# A minibinder against a CopG family ribbon-helix-helix protein

The target was a ribbon-helix-helix protein of the CopG family, possibly a single domain of it.

Target sequence: MKKIIEGRVYNTETAKLLGEYSYSNRTDINYYSEKLYRTKSGAYFLYGEGGPASRYSKQVEQNRWTGGEEIRAMSPQGARAWAEEHLDADKYAEIFGEPEEAGDERVALNLTISAATKAKLEKMREDTGKSMSQIVEDMILAE

Starting minibinder: GPSNEEAFKNYIANNPDDLLAFYEEKAEYFLEDSGKDEKALKEYLKIGKEMVEAFKKAGKDKKKQEKIFKKYSKKLKKLYKEAVAKAKAQ

The predicted pose of the binder on its target:
């Protein structure tokens, strides 16, 4: 299957198949199958297909459904989330590399604060040698 | 509104003859996957007909309709798995 999304080509015949998941079998009205692909340029996409009672069903008339298929472009994060849900750890690592062992995760936090508050955080950084992130975490956890 | 999956299940529960047409269309795939086991196909289509008759008796009773989907989906999945496993052992 070949689809153009936002001026870019996604083609299951030229992309690398990374992994697949199936729900039930093709004789089941609920059957569906999903395949994660990567283009030669490194873009991820999902090819899905399924029966008339699946998430890929299409209404063709007021009272009639058929099976269907689609291609959906995916972010790298979306591709990882799909693989976490549907693939075992070995297959995940084959695609994305071995993830970090569970532990304290670092996440971005985007805030707007007063200039006076920022200046105090900067002074605390200078006085303690800690990063602003460390200072904030220490203040929250000091209860 | 309801998902396509939910809308389709509700439609079929109230129009059960279309469900039998679905299983008859899938007969070729069942034969391929089961190694052309025609005895198992007969049972597959028989269960499909029983499911259709159960929906006709249930009418618009949604609680009975849901029980019918659950019961017969389990029977059809079991039959499929057994037929495929038998074919692989051969």
């Amino acid at each position: 299957m070949k689809k153009i999304i936002e001026g870019r080509v996604y083609n299951t015949e030229t992309a690398k198949l990374l992994g697949e998941y199936s729900y039930s079998n093709r004789t089941d009205i609920n059957y569906y199958s999903e395949k994660l692909y990567r283009t030669k340029s490194g873009a991820y996409f999902l090819y899905g297909e399924g029966g008339p009672a699946s998430r890929y069903s299409k209404q063709v008339e007021q009272n009639r459904w058929t099976g269907g298929e689609e291609i959906r472009a995916m972010s790298p994060q979306g591709a990882r989330a799909w693989a976490e849900e549907h693939l075992d750890a070995d297959k995940y690592a084959e695609i994305f590399g071995e993830p970090e062992e569970a532990g304290d995760e670092r996440v971005a936090l985007n805030l707007t604060i007063s200039a006076a508050t920022k200046a105090k955080l900067e002074k605390m950084r200078e006085d303690t040698g800690k990063s602003m992130s460390q200072i904030v975490e220490d203040m929250i956890l000091a209860e | 509104g309801p998902s396509n999956e939910e809308a389709f299940k509700n439609y079929i529960a109230n129009n059960p003859d279309d469900l039998l047409a679905f299983y008859e269309e899938k007969a070729e795939y069942f034969l391929e996957d089961s190694g052309k086991d025609e005895k198992a196909l007969k049972e597959y289509l028989k269960i499909g007909k029983e499911m259709v008759e159960a929906f006709k008796k249930a009418g618009k009773d949604k609680k009975k309709q849901e029980k019918i989907f659950k019961k017969y989906s389990k029977k059809l999945k079991k039959l499929y798995k057994e037929a495929v496993a038998k074919a692989k052992a051969q």

All structures and binding outcomes here were computed by structure prediction, and none was measured experimentally.

## Contacts around the target's R26–I29 loop

The first variant combined F8L and Y44T. In binder helix 1, F8 lay against target I29, P52, A53 and W65, while Y44 in helix 3 rested on target T27 and hydrogen-bonded to its backbone. The predicted effect was strongly negative, and the starting design remained the running best. No reliable binding pose emerged. Two aromatic side chains had gone at once, so neither could be singled out.

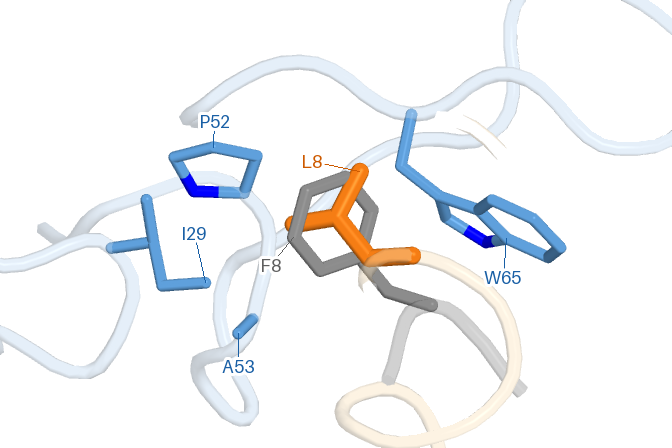
F8L beside target I29, P52, A53 and W65, with the old side chain in gray, the new one in orange and target residues in blue. Only one of the repeated predictions is pictured each time, with dashes for its possible hydrogen bonds; only those that persist from model to model count as bonds in the text.

E32Q removed the charge from a helix 2 residue that formed a salt bridge with target R26. The predicted effect was neutral, and E32 was kept. Glutamine hydrogen-bonded to the same arginine, suggesting that a polar side chain of similar length could stand in for the acid.

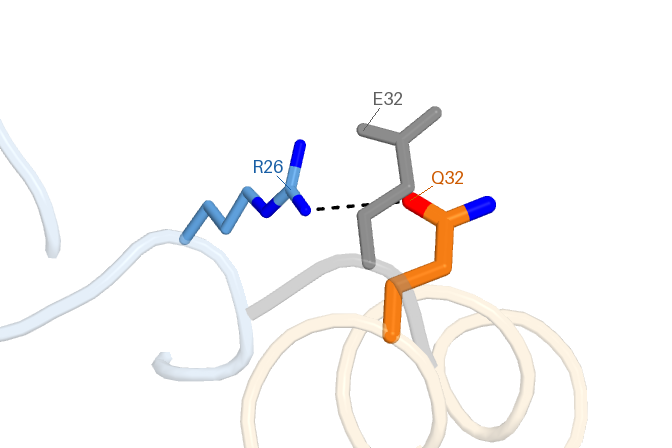
E32Q beside target R26.

Next, E32Q was paired with F30Q, which replaced a helix 2 ring lying against target T27. This had a strongly negative predicted effect and was dropped. The binder could not be placed with confidence. Since E32Q alone had been tolerated, the likelier cause was the loss of nonpolar packing at position 30, though F30Q was not tried separately.

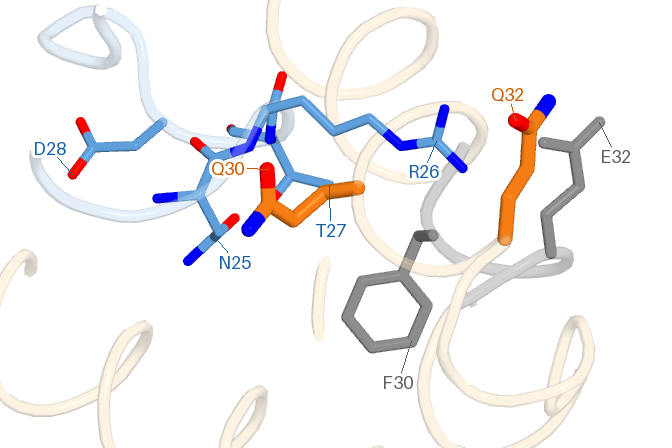
F30Q and E32Q, with the variant laid onto the earlier design's pose, near target N25, R26, T27 and D28.

E5K reversed the charge of a helix 1 residue touching target A53. Predicted binding was essentially unchanged, and the mutation was not kept. Lysine still met A53, and binder F69 gained a contact with target N30. An alanine offers no charge to pair with, so the carbon stem common to both side chains was probably enough.

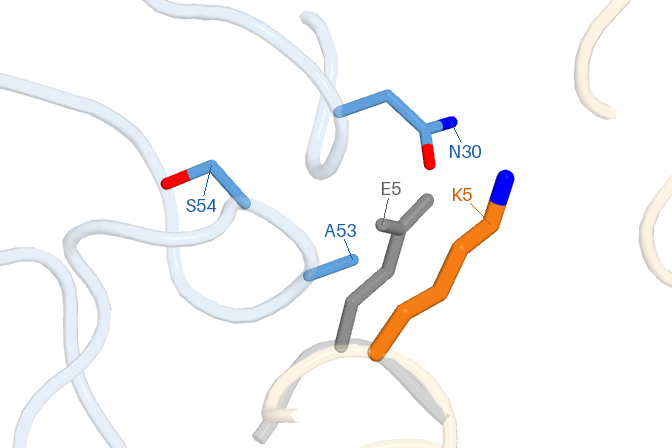
E5K with target N30, A53 and S54.

Y44E put an acid in place of the tyrosine that covered target T27 and bonded to its backbone. The predicted effect was negative, so Y44 stayed. The resulting pose was uncertain. Glutamate has neither a broad ring nor a hydroxyl to donate a hydrogen bond, and like the threonine tried earlier, it probably could not hold this part of the loop.

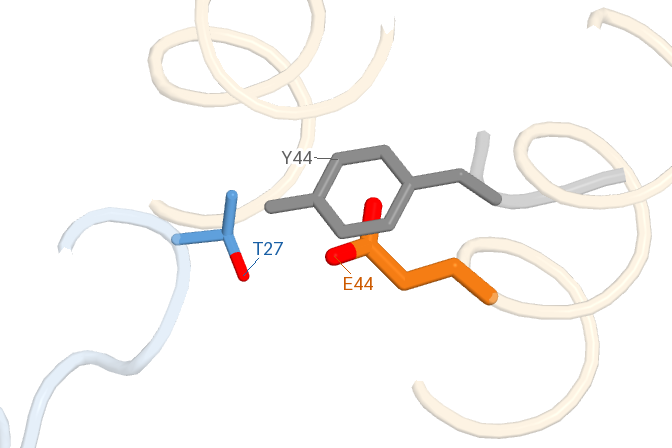
Y44E beside target T27.

Y29F took the hydroxyl off a helix 2 tyrosine that leaned on target R26. With a neutral predicted effect, it left the starting design as the running best. Phenylalanine kept the contact, which suggested that the ring did the work. Aromatic faces generally sit well against arginine.

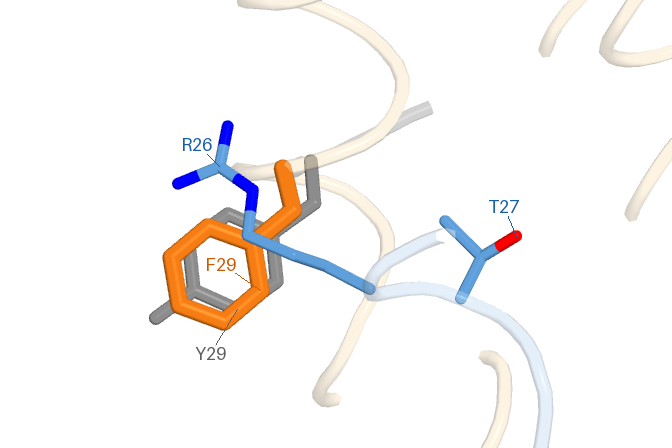
Y29F with target R26 and T27.

## Helix 1 against the target's A53 and W65

F8L was then made alone, shrinking the side chain that met target I29, P52, A53 and W65. Its predicted effect was positive, and it became the running best. Leucine only grazed I29 and A53, and the binder shifted. Binder A7 moved from target W65 to A53 and S54, while binder N10 gained W65 and Y11 lost it. The benefit may have come from this reseating of helix 1. In hindsight, the first variant's loss pointed to Y44T or to the combination.

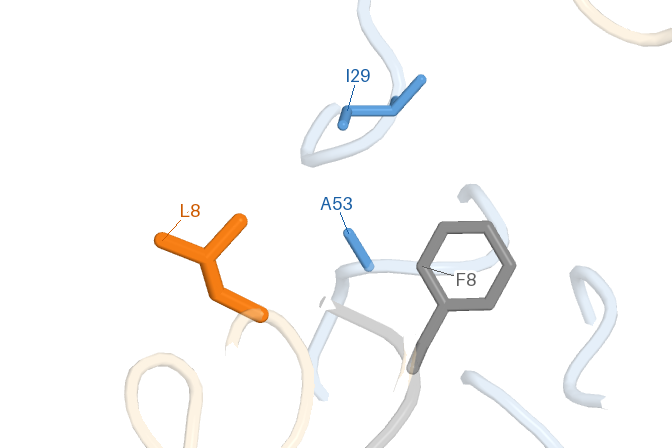
F8L near target I29 and A53, with the old binder laid onto the new pose.

L8M lengthened the side chain that now just brushed target I29 and A53. The predicted effect came out negative, and L8 was retained. Methionine reached target P52, A53 and W65, and binder K77 gained a hydrogen bond to target Y23. However, binder N14 lost target R64, and the binder's own Y23 lost target I29. Those losses, or methionine's flexibility, may have outweighed the added reach.

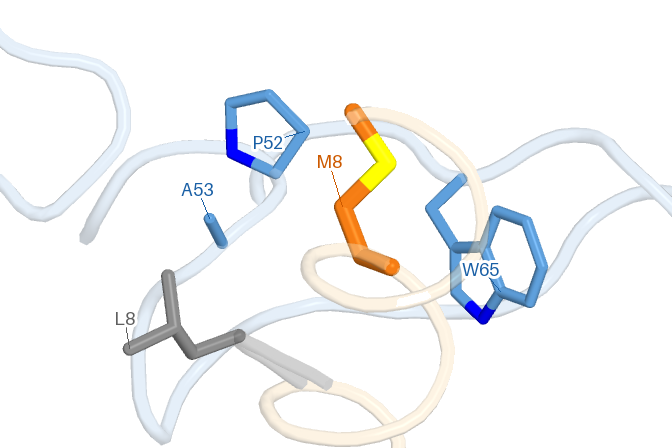
L8M near target P52, A53 and W65, with the old binder laid onto the new pose.

The next variant combined L8F, restoring the ring in place of the lightly touching leucine, with M51E, at a helix 3 position that had no consistent target contact. Together they had a positive predicted effect and became the running best. The pose shifted again, and F8 regained target I29, P52, A53 and W65. Binder N4 moved its hydrogen bond from the backbone of target R55 to that of S57 and also lay against S57 and W65, while binder A7 left A53 and S54.

This design differed from the start only by M51E, which suggested that the glutamate helped. It made no lasting target contact either, so the contacts did not explain how.

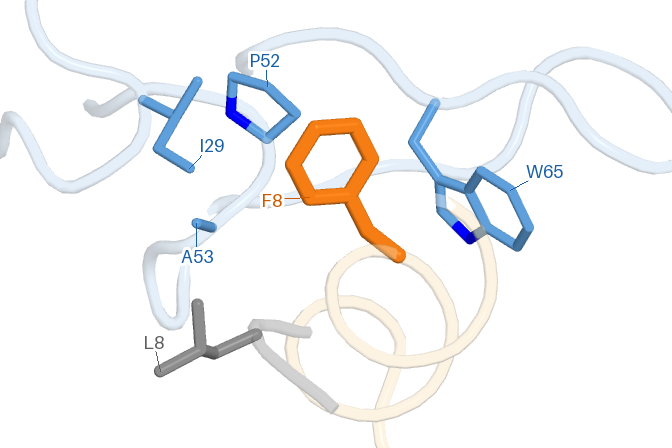
L8F near target I29, P52, A53 and W65, with the old binder laid onto the new pose.

Y11D replaced a helix 1 ring that spanned target N63 and W65. The effect on predicted binding was negative, and the running best stood. Aspartate still touched W65 but lost N63, while binder Y44 gained a hydrogen bond to target T27. A short, charged side chain was probably a poor cover for the broad face of a tryptophan.

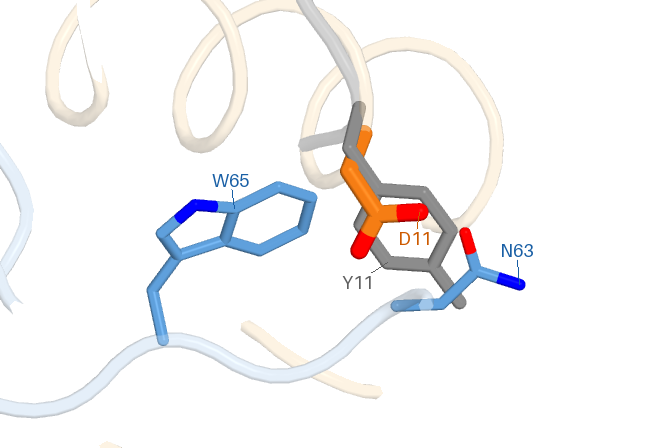
Y11D with target N63 and W65.

## Helix 1 and the salt bridges to target R26

F8M and D33W came together. F8 sat against target I29, P52, A53 and W65, and D33 in helix 2 formed a salt bridge with target R26. The pair was discarded after a strongly negative predicted effect. No dependable pose was found. Methionine had already fared poorly at position 8, and tryptophan exchanged an ion pair for bulk, so either or both could have been responsible.

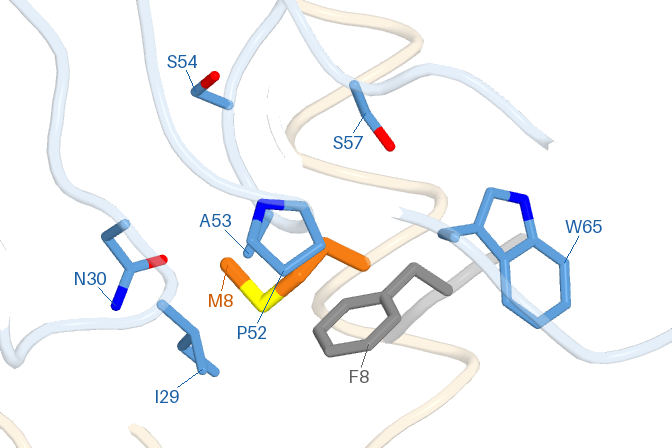
F8M, with the variant laid onto the earlier design's pose, near target I29, N30, P52, A53, S54, S57 and W65.

E5L and E32I made two acidic positions hydrophobic. E5 had touched target A53 and S54, and E32 had paired with target R26. Here the predicted effect was sharply negative, and neither was carried forward. L5 kept only A53, and I32 scarcely reached R26. Binder N4 also lost target W65, and binder K9 lost A53. Isoleucine's inability to hydrogen-bond to arginine was a plausible cause, although E5L may have contributed.

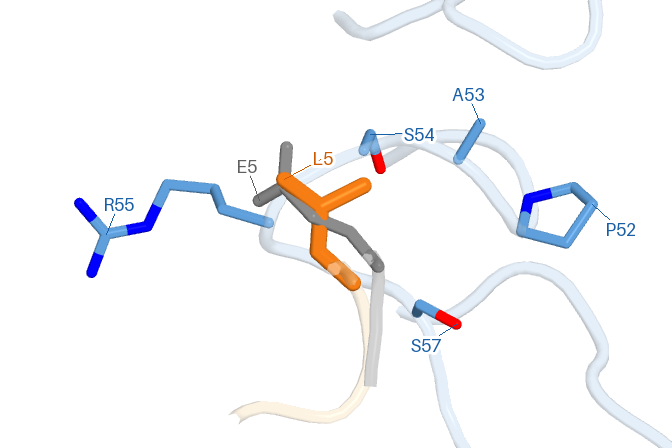
E5L with target P52, A53, S54, R55 and S57.

E32G removed the side chain that formed that salt bridge with target R26. A strongly negative predicted effect followed, and E32 stayed. The binder had no well-defined pose. Alongside the glutamine and isoleucine variants, this suggested that position 32 needed a polar group able to reach the arginine. Glycine may also have loosened the helix.

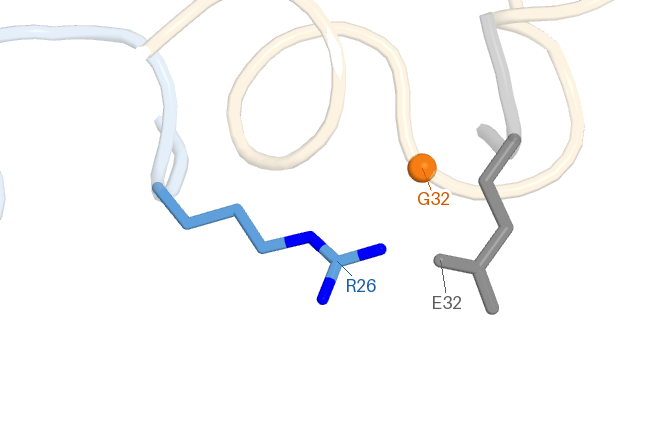
E32G near target R26, with the variant laid onto the earlier design's pose.

## Helices 2 and 4 along the target's Y23–I29 stretch

K26Y exchanged a helix 2 lysine resting on target T27 for an aromatic residue. The predicted effect was positive, making this the running best. Tyrosine covered both T27 and I29 of the target. Binder S73 gained hydrogen bonds to target Y23 and D28, and binder E5 reached target R55. Meanwhile, binder N4, L19 and F22 lost target W65, I29 and D28, respectively. A rigid ring probably suited the nonpolar surfaces of threonine and isoleucine better than a flexible, charged lysine.

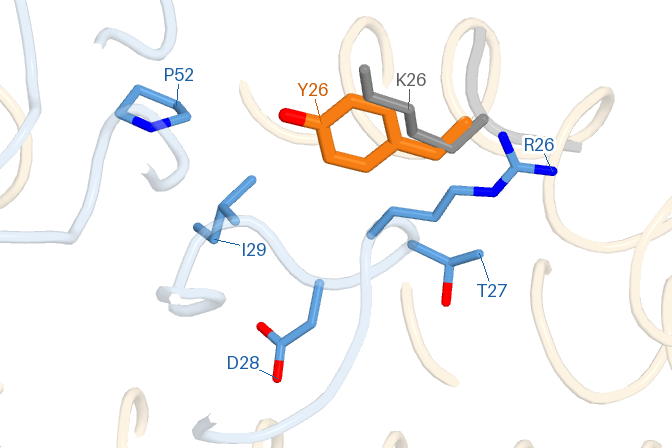
K26Y with target R26, T27, D28, I29 and P52.

Y29H and D33Q changed two partners of target R26, the ring that lay against it and an acid that paired with it. Their predicted effect was strongly negative, so both were dropped. H29 made only glancing contact with target R26 and T27, and Q33 had no stable partner. Binder E32 lost its salt bridge too, and Y26 lost target I29, although N4 regained W65. The residues around the arginine seemed to support one another, but the two mutations' shares could not be separated.

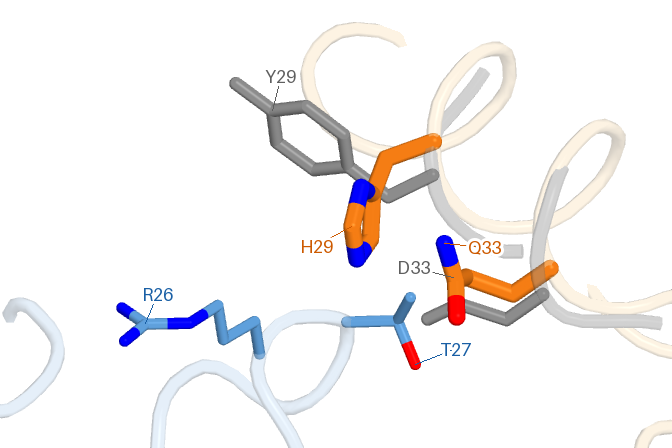
Y29H and D33Q with target R26 and T27.

K77N shortened a helix 4 residue lying against target Y23 and S24. The predicted effect was neutral, and K77 was retained. Asparagine lost Y23, kept S24 and hydrogen-bonded to target N25, while binder Y26 gained target D28. The new contacts may have roughly balanced the lost one.

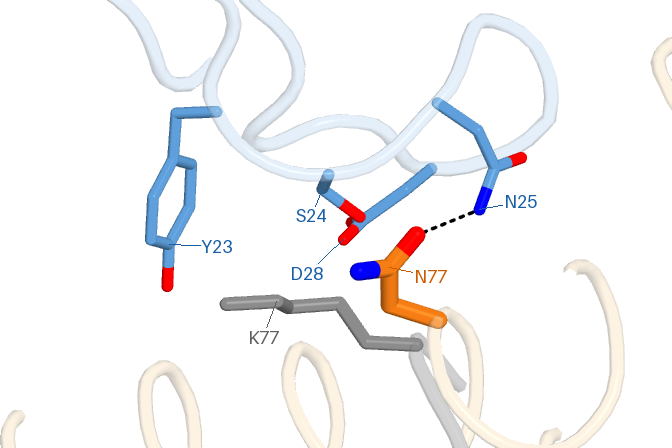
K77N with target Y23, S24, N25 and D28.

## The whole interface

The best design overall carried K26Y and M51E, with position 8 back at phenylalanine. It was predicted to bind far better than the start, with a confidently modelled interface.

Final sequence: GPSNEEAFKNYIANNPDDLLAFYEEYAEYFLEDSGKDEKALKEYLKIGKEEVEAFKKAGKDKKKQEKIFKKYSKKLKKLYKEAVAKAKAQ

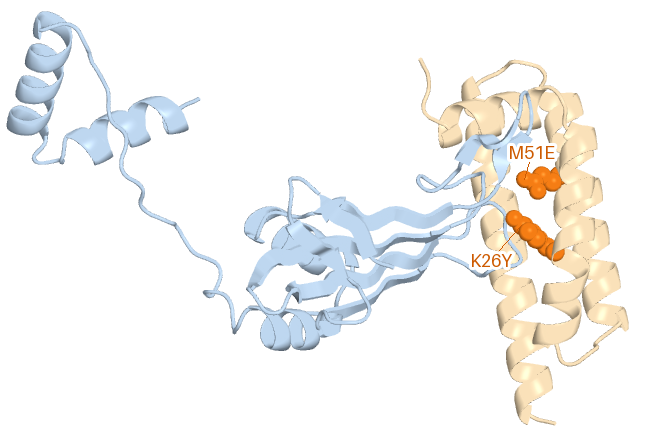
The whole final complex, with the target in pale blue, the binder in pale orange and the side chains that differ from the start as orange spheres.

## What this target wants from a binder

The predictions favored aromatic side chains over the target's T27 and I29, supplied by binder Y26, F30 and Y44, with F22, F69 and Y80 also in contact but never varied. At target R26, they favored a ring at binder position 29, either tyrosine or phenylalanine, supported by acids at 32 and 33. Glutamine was tolerated at 32.

On helix 1, the predictions favored Y11 over aspartate against target N63 and W65. F8 covered target I29, P52, A53 and W65 in the best design, although leucine also did well in a shifted pose. Binder position 5 accepted either charge, and position 77 took lysine or asparagine. Glutamate appeared helpful at 51, for no reason visible in the contacts.

The changes to avoid, by these predictions, were smaller polar replacements for Y11 or Y44, methionine at 8 and glycine at 32. Glutamine at 30, isoleucine at 32, histidine at 29 and loss of the acid at 33 were also suspect, though each was seen only alongside another mutation.